Biochemist: The target is the pyridoxamine 5'-phosphate oxidase N-terminal domain-containing protein, and the binder is a nanobody. Both chains are numbered sequentially as shown.
Target sequence: MRRNNALMQQRPSERLQKSLDTALQRGTSVVLATVSADGTPSTAFCTWVISTGPQTIALALDSRGTAYRNIASENRLVAIEVLADNLILSVRARASIIKTQLRSVPFPCALVEAAVIDVRDHGVRGVHFSAPHYVFPDGKDHRAEVERSIFEELREIQPGAER
Starting nanobody: EVQLQESGGGLVQAGGSLRLSCAASGSTSSIEFMGWYRQAPGKQREVVAVIDRSGRTNYVDSVKGRFTISRDNAKNTVYLQMNSLKPEDTAVYYCNVLFDDYDLTQEWGKGTLVTVSS

Structure prediction before any mutation:
Amino acid sequence: MRRNNALMQQRPSERLQKSLDTALQRGTSVVLATVSADGTPSTAFCTWVISTGPQTIALALDSRGTAYRNIASENRLVAIEVLADNLILSVRARASIIKTQLRSVPFPCALVEAAVIDVRDHGVRGVHFSAPHYVFPDGKDHRAEVERSIFEELREIQPGAER
Amino acid sequence: EVQLQESGGGLVQAGGSLRLSCAASGSTSSIEFMGWYRQAPGKQREVVAVIDRSGRTNYVDSVKGRFTISRDNAKNTVYLQMNSLKPEDTAVYYCNVLFDDYDLTQEWGKGTLVTVSS
């Protein structure tokens, strides 16, 4: 009898985990996929996402949004598509709400931790990929300051510390 | 420009209550969020409560159930009702507004001191 224990016993490869950690430094675009209680999938485009440990991702999510509501319900299994230059990673993870309000921003924004289950390479061999980037009109220093504060708060999370 | 005027701070015994007010004047039409931050000695400034244009609220976990934020859009005024005050609530409380723009522009009040004695 052969059971499908390869997925149950495997951890992300050291190479893929290092690629994930490097890609999730600051401002990398991801698509977060969540599922509602009735099974309906939805996606959110996110850039406030950082790797905080070998298998831990922290996200800042608008707590009025669908992604937050889905995670706050019973469907905490999420997928994260990481879109970096020459790197496309698919991450499956289990999400937990760590703080219902970030201390560093004046709008409804929660801190969510994603415990990584697996990482898969979605790149195409021999093909270059250009990641999406926000382009803002002439720069404003306020957004950069707010974003720096958000990332500082995300980095304070110890893996698995507050569930 | 927007100017923010706080009032209502002071000295209060543990278990007591205070109500903070902040009136916004000037170019107020693009204010999306109003809220309160606080900064205790030796600590980082932190958000306490926020409220959007439609009246939806959010609170830092340490004040839930004790503090209530409310907003009067006609007066462009935000309030913070602080009940069951603890010495840990001692801080300078700052009014804050966030504008509806991509740059996340904010304006800050000068702050009002709240001291909770044990």

Structural biologist: Everything said here about structure and binding comes from computation; none of it has been measured at the bench.

Biochemist: Take D52S first, in the second binding loop, CDR2. What is the predicted verdict on binding?

Structural biologist: Strongly unfavorable: much weaker binding is predicted. In the starting design, the binder's Asp52 forms a salt bridge with the target's Arg64. With serine there, the modelling no longer settles on a reliable placement, so there are no new contacts to read. A likely reason is that serine has no charge with which to hold the arginine. The starting design remains the best design so far.

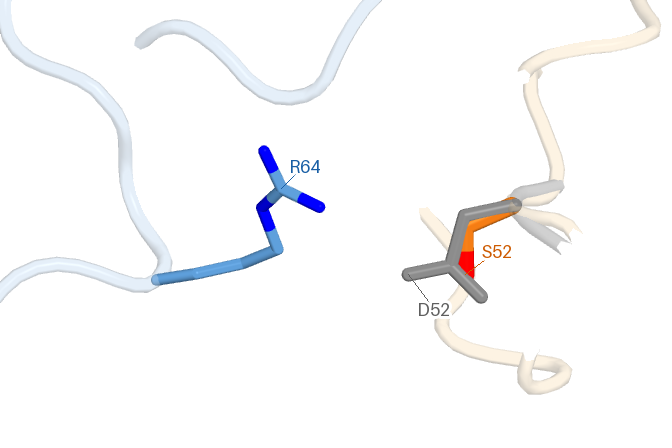
D52S on the binder, laid onto the earlier design's pose, with the target's Arg64; the old side chain is gray, the new one orange and the target blue. These views use one predicted model apiece and draw its polar contacts as dashes; the discussion ignores those that don't recur across predictions.

Biochemist: Next is Y102L, in CDR3. Does this candidate bind the target less well than the best design so far?

Structural biologist: Yes, less well, by prediction. Tyr102 packs against the target's Phe136, Pro137 and Lys140, and its side chain hydrogen-bonds to the backbone of Asp138. Its own backbone also bonds to Arg143. The leucine version has no trustworthy modelled pose. Leucine is greasy enough to pack but cannot hydrogen-bond through its side chain, which may be the cost. The edit is dropped.

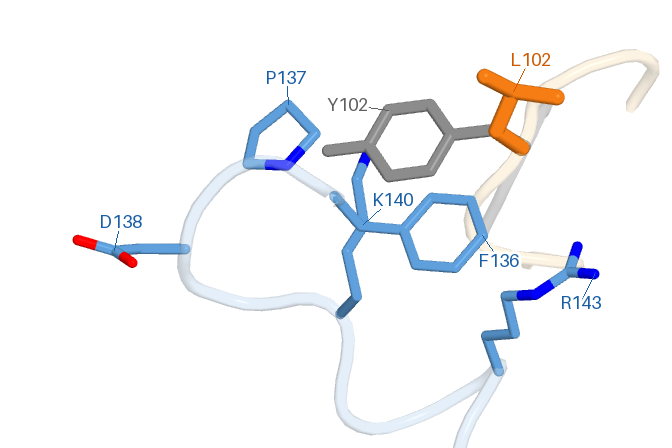
Y102L on the binder, with the target's Phe136, Pro137, Asp138, Lys140 and Arg143.

Biochemist: Back to CDR2 for R56S. Good or bad for binding?

Structural biologist: Good, and by a large margin in the predictions. The binder's Arg56 lies against the target's Arg64, positive charge beside positive charge. Ser56 makes only slight contact with that residue. Relief from repulsion is the plausible reason. Elsewhere, the binder's Tyr102 gains a hydrogen bond to the backbone of Gly139, and Asp103 gains one to His142. R56S is carried forward as the best design so far.

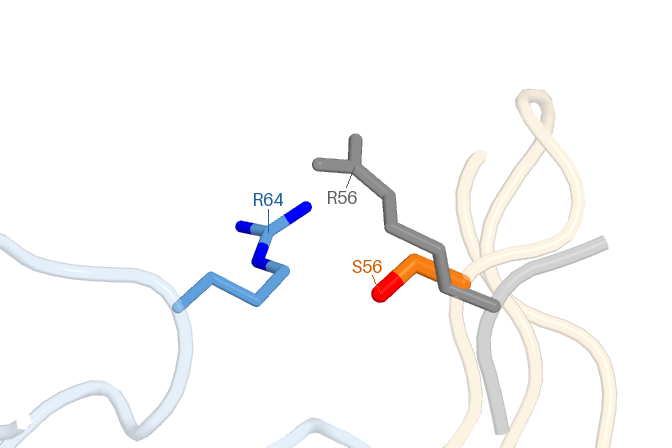
R56S on the binder, with the target's Arg64.

Biochemist: On that background, L104I in CDR3. Classify its effect on interface affinity: enhancing, neutral or detrimental?

Structural biologist: Detrimental, and severely so, as modelled. Leu104 packs on the target's Arg143 and Val146. Isoleucine is just as greasy and the same size, yet the model loses its confident placement. The branching differs, so shape may matter here, but the contacts cannot confirm that. The edit is not kept.

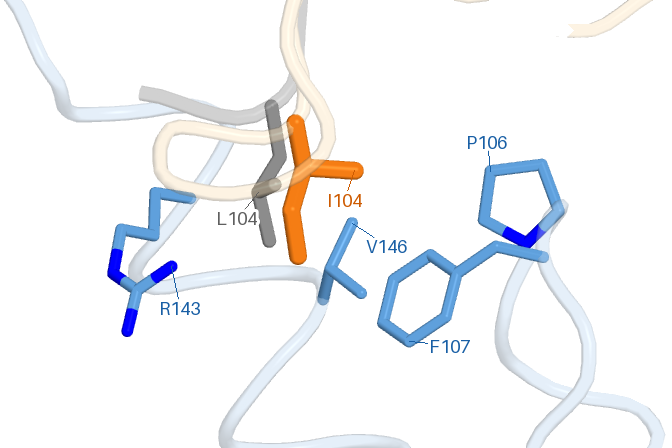
L104I on the binder, with the target's Pro106, Phe107, Arg143 and Val146.

Biochemist: Following Y59R, at the end of CDR2, how does the binder compare with the best design so far?

Structural biologist: It is predicted to bind worse. Both the old tyrosine and the new arginine only graze the target's Thr100 and Gln101, so the direct contacts explain little. The changes lie nearby and further off: the binder's Val60 now packs on Gln101, but Lys64 loses its hydrogen bond to Thr100, and Tyr102 loses the one to the backbone of Gly139. Those losses may contribute. Tyr59 stays.

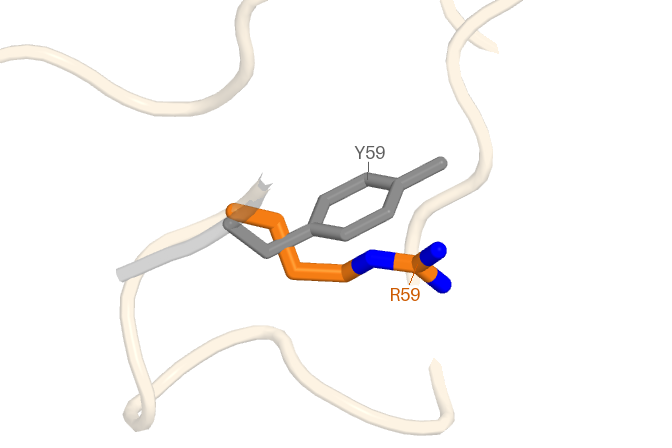
Y59R on the binder, with no target residue close enough to be drawn.

Biochemist: And Y59T, at the same position? What is the binding verdict?

Structural biologist: Unfavorable again, with a large predicted loss. Tyrosine's light touch on Thr100 and Gln101 gives way to a model with no dependable pose. Since the tyrosine contacts the target so little, the interface does not explain why it matters. The best design so far is unchanged.

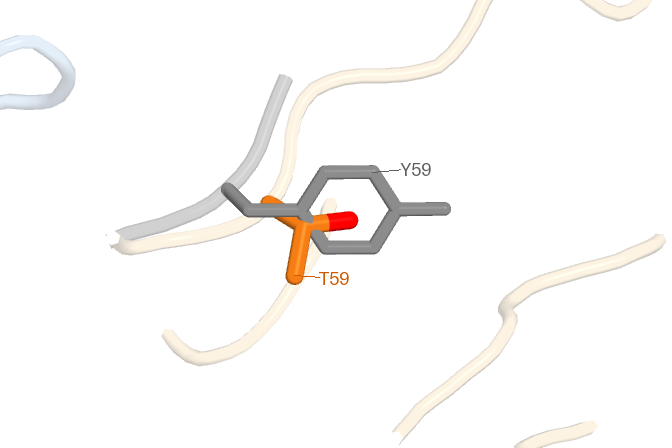
Y59T on the binder, with no target residue close enough to be drawn.

Biochemist: Now L98I, in CDR3. Does it bind less well than the best design so far?

Structural biologist: Yes, far less well, according to the predictions. Leu98 packs on the target's Pro106 and Phe107, a greasy patch. Isoleucine is equally greasy, but the interface is no longer modelled with confidence. Loss of hydrophobic character cannot be the reason, and the contacts offer no other. Leucine is retained.

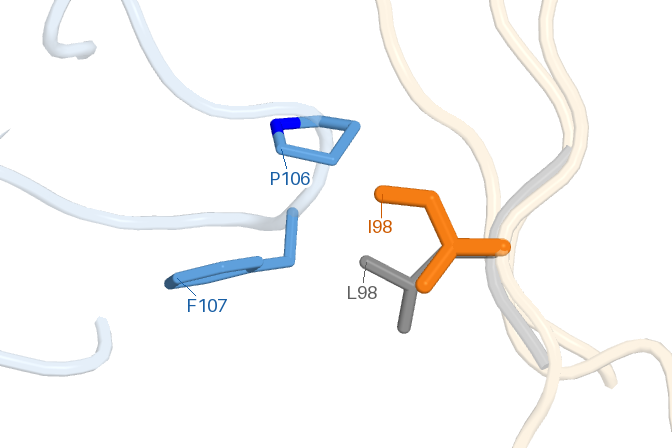
L98I on the binder, laid onto the earlier design's pose, with the target's Pro106 and Phe107.

Biochemist: Y102D returns to the CDR3 tyrosine. Good or bad for binding?

Structural biologist: Bad, by the computed ranking. Tyr102 now packs on Phe136 and Pro137, and its side chain hydrogen-bonds to Asp138 and to the backbone of Asp138 and Gly139, while its own backbone bonds to Arg143. Asp102 replaces all that with packing and a salt bridge to the target's Lys140. One new charge pair apparently does not repay the loss of the aromatic ring and several hydrogen bonds. The edit is set aside.

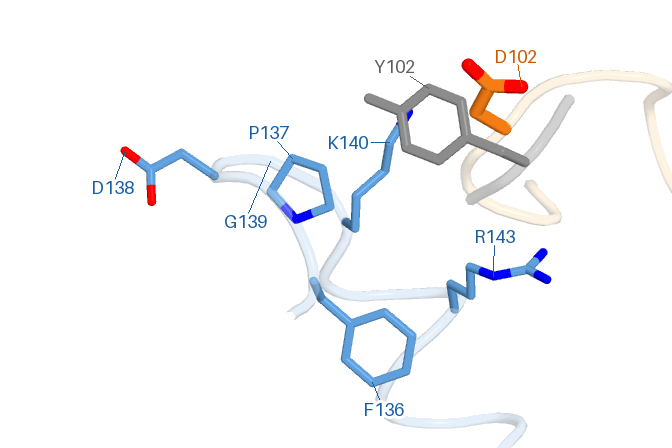
Y102D on the binder, with the target's Phe136, Pro137, Asp138, Gly139, Lys140 and Arg143.

Biochemist: In CDR1, consider F33W. Enhancing, neutral or detrimental to affinity?

Structural biologist: Detrimental, with a large predicted drop. Phe33 packs on the target's Arg64, Phe107 and Pro108. Tryptophan is also aromatic but bulkier, and no reliable pose emerges. Perhaps the extra bulk does not fit, though without a pose that stays a guess. Phenylalanine remains.

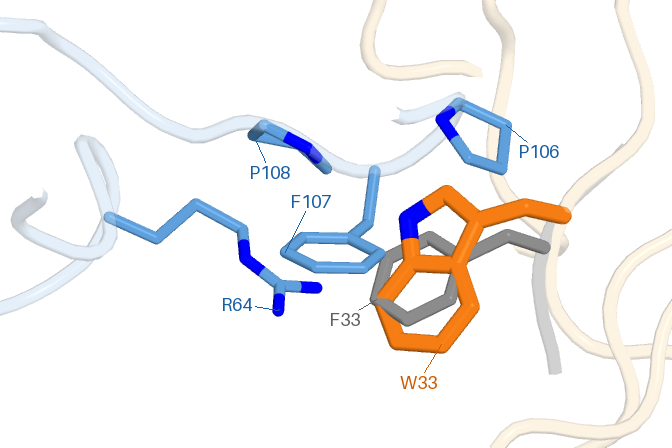
F33W on the binder, with the target's Arg64, Pro106, Phe107 and Pro108.

Biochemist: Following N58S, in CDR2, how does the binder compare with the best design so far?

Structural biologist: It is expected to bind better. Asn58 hydrogen-bonds to the target's Ser63 and Gln101 and to the backbone of Thr100, and it packs on Gln101 and Pro108. Ser58 keeps only the hydrogen bond to Gln101 and the packing on Pro108. Fewer contacts with a better prediction is a result the contacts do not explain. N58S joins R56S in the best design so far.

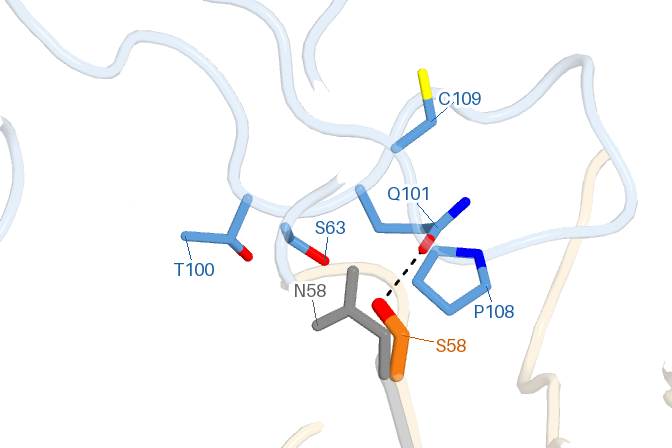
N58S on the binder, with the target's Ser63, Thr100, Gln101, Pro108 and Cys109.

Biochemist: What about L98D, again at the CDR3 leucine? What is the verdict?

Structural biologist: Unfavorable, with much weaker binding predicted. Leu98 rests on Pro106 and Phe107; with aspartate, the modelled placement is not trustworthy. A charged side chain facing a greasy patch is a plausible cause. Leucine stays.

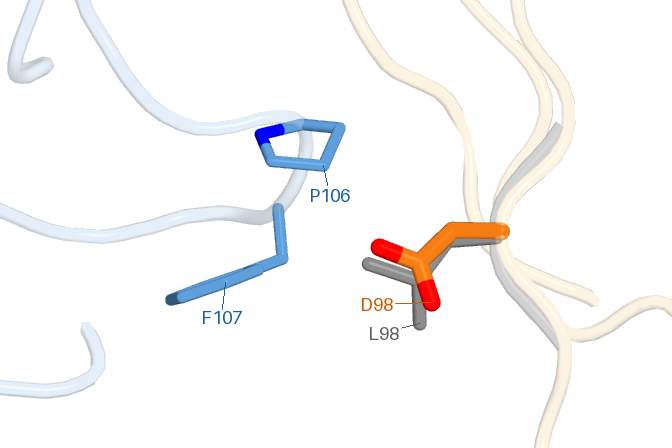
L98D on the binder, laid onto the earlier design's pose, with the target's Pro106 and Phe107.

Biochemist: Y102T keeps a hydroxyl but drops the ring. Does it bind less well than the best design so far?

Structural biologist: Yes, far less well, in the predictions. Thr102 keeps the backbone hydrogen bond to Arg143 and adds one to Lys140, but it loses the packing on Phe136 and Pro137 and the bonds to the backbone of Asp138 and Gly139. Elsewhere, the binder's Glu32 gains a salt bridge with Arg64 and Asp61 a hydrogen bond to the backbone of Thr100, while Leu98 no longer packs on Phe107. The missing ring is the likeliest cost. Tyrosine is kept.

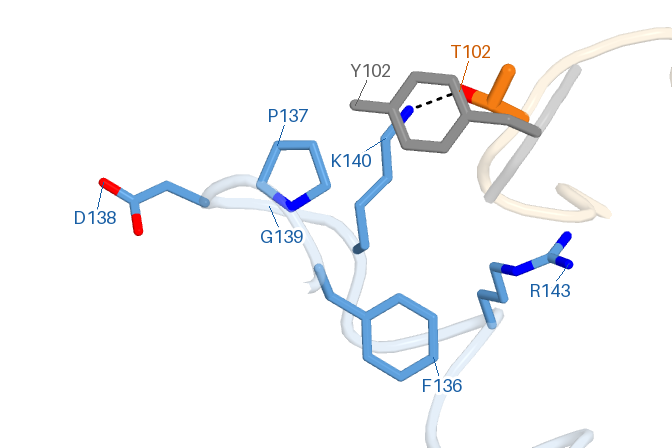
Y102T on the binder, with the target's Phe136, Pro137, Asp138, Gly139, Lys140 and Arg143.

Biochemist: F33I puts a smaller, non-aromatic side chain in CDR1. Good or bad for binding?

Structural biologist: Good, by prediction. Phe33 touches Arg64, Phe107 and Pro108; Ile33 packs on Phe107 alone. The binder's Asp61 gains a hydrogen bond to the backbone of Thr100, but Gln44 loses its bond to Arg103 and Val50 its packing on Pro106. The contact changes do not account for the gain, though a smaller greasy side chain may simply fit better. The best design so far now carries R56S/N58S/F33I.

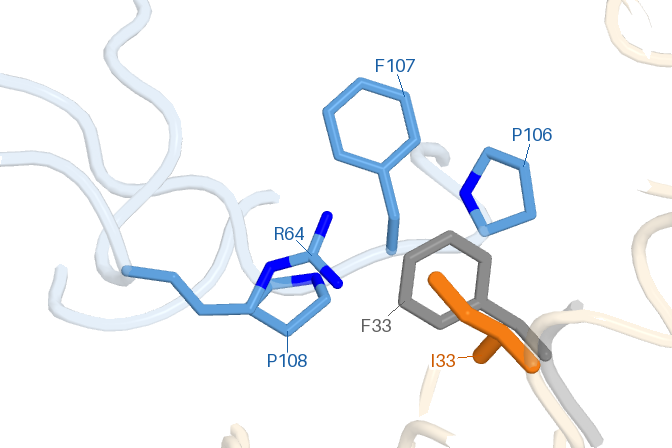
F33I on the binder, with the target's Arg64, Pro106, Phe107 and Pro108.

Biochemist: On that background, L98V. Enhancing, neutral or detrimental?

Structural biologist: Neutral: the predicted binding is about the same. Val98 still packs on Pro106 but no longer on Phe107, and the binder's Lys64 loses its hydrogen bond to Thr100. Valine is smaller yet still greasy, which may be why little is lost. With no gain, the edit is not adopted.

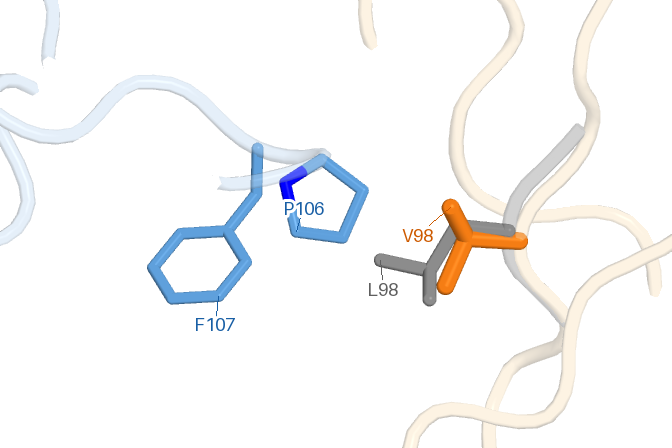
L98V on the binder, with the target's Pro106 and Phe107.

Biochemist: Following L98F, how does the binder compare with the best design so far?

Structural biologist: It is predicted to bind far worse. Phe98 packs on Pro106 and Phe107 just as Leu98 does. The only listed loss is Tyr102's hydrogen bond to the backbone of Gly139, which seems too little to explain so large a drop. Leucine stays.

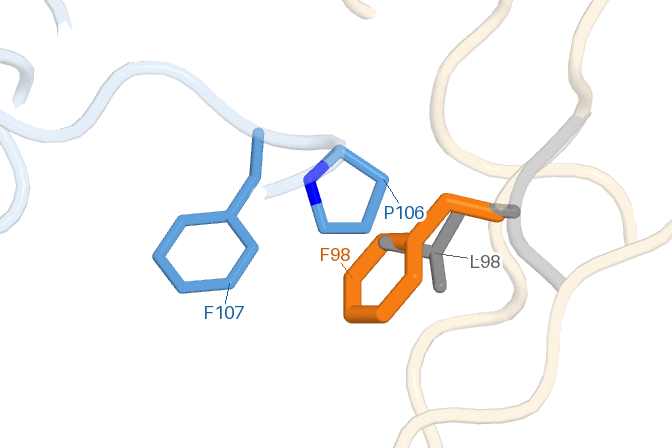
L98F on the binder, with the target's Pro106 and Phe107.

Biochemist: So which design finishes as the best overall?

Structural biologist: The one carrying R56S/N58S/F33I, predicted to bind far better than the starting design.
Final nanobody: EVQLQESGGGLVQAGGSLRLSCAASGSTSSIEIMGWYRQAPGKQREVVAVIDRSGSTSYVDSVKGRFTISRDNAKNTVYLQMNSLKPEDTAVYYCNVLFDDYDLTQEWGKGTLVTVSS

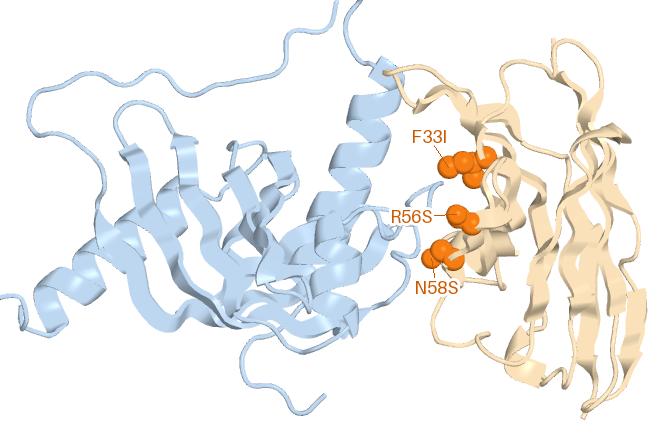
The whole final complex, with the target pale blue, the binder pale orange and the side chains that differ from the start as orange spheres.

Biochemist: What, then, does this target want from a binder?

Structural biologist: The predictions favor matching charge around the target's Arg64: an acidic residue at binder position 52, and a small neutral one rather than arginine at 56. At 102 they favor tyrosine, which combines ring packing on Phe136 and Pro137 with hydrogen bonds to the nearby backbone; leucine, aspartate and threonine all fall short.

Biochemist: And the greasy positions?

Structural biologist: Near Pro106 and Phe107, position 98 favors leucine, with valine about equal on the final background. Aspartate, isoleucine and phenylalanine all do badly, so greasiness alone is not enough. Isoleucine and aspartate were tried on earlier backgrounds, so the comparison with valine is not exact. Position 33 favors isoleucine over phenylalanine, and tryptophan is best avoided. Position 104 favors leucine over isoleucine. At 58, serine is preferred to asparagine, and at 59 tyrosine to arginine or threonine, though the contacts explain neither preference.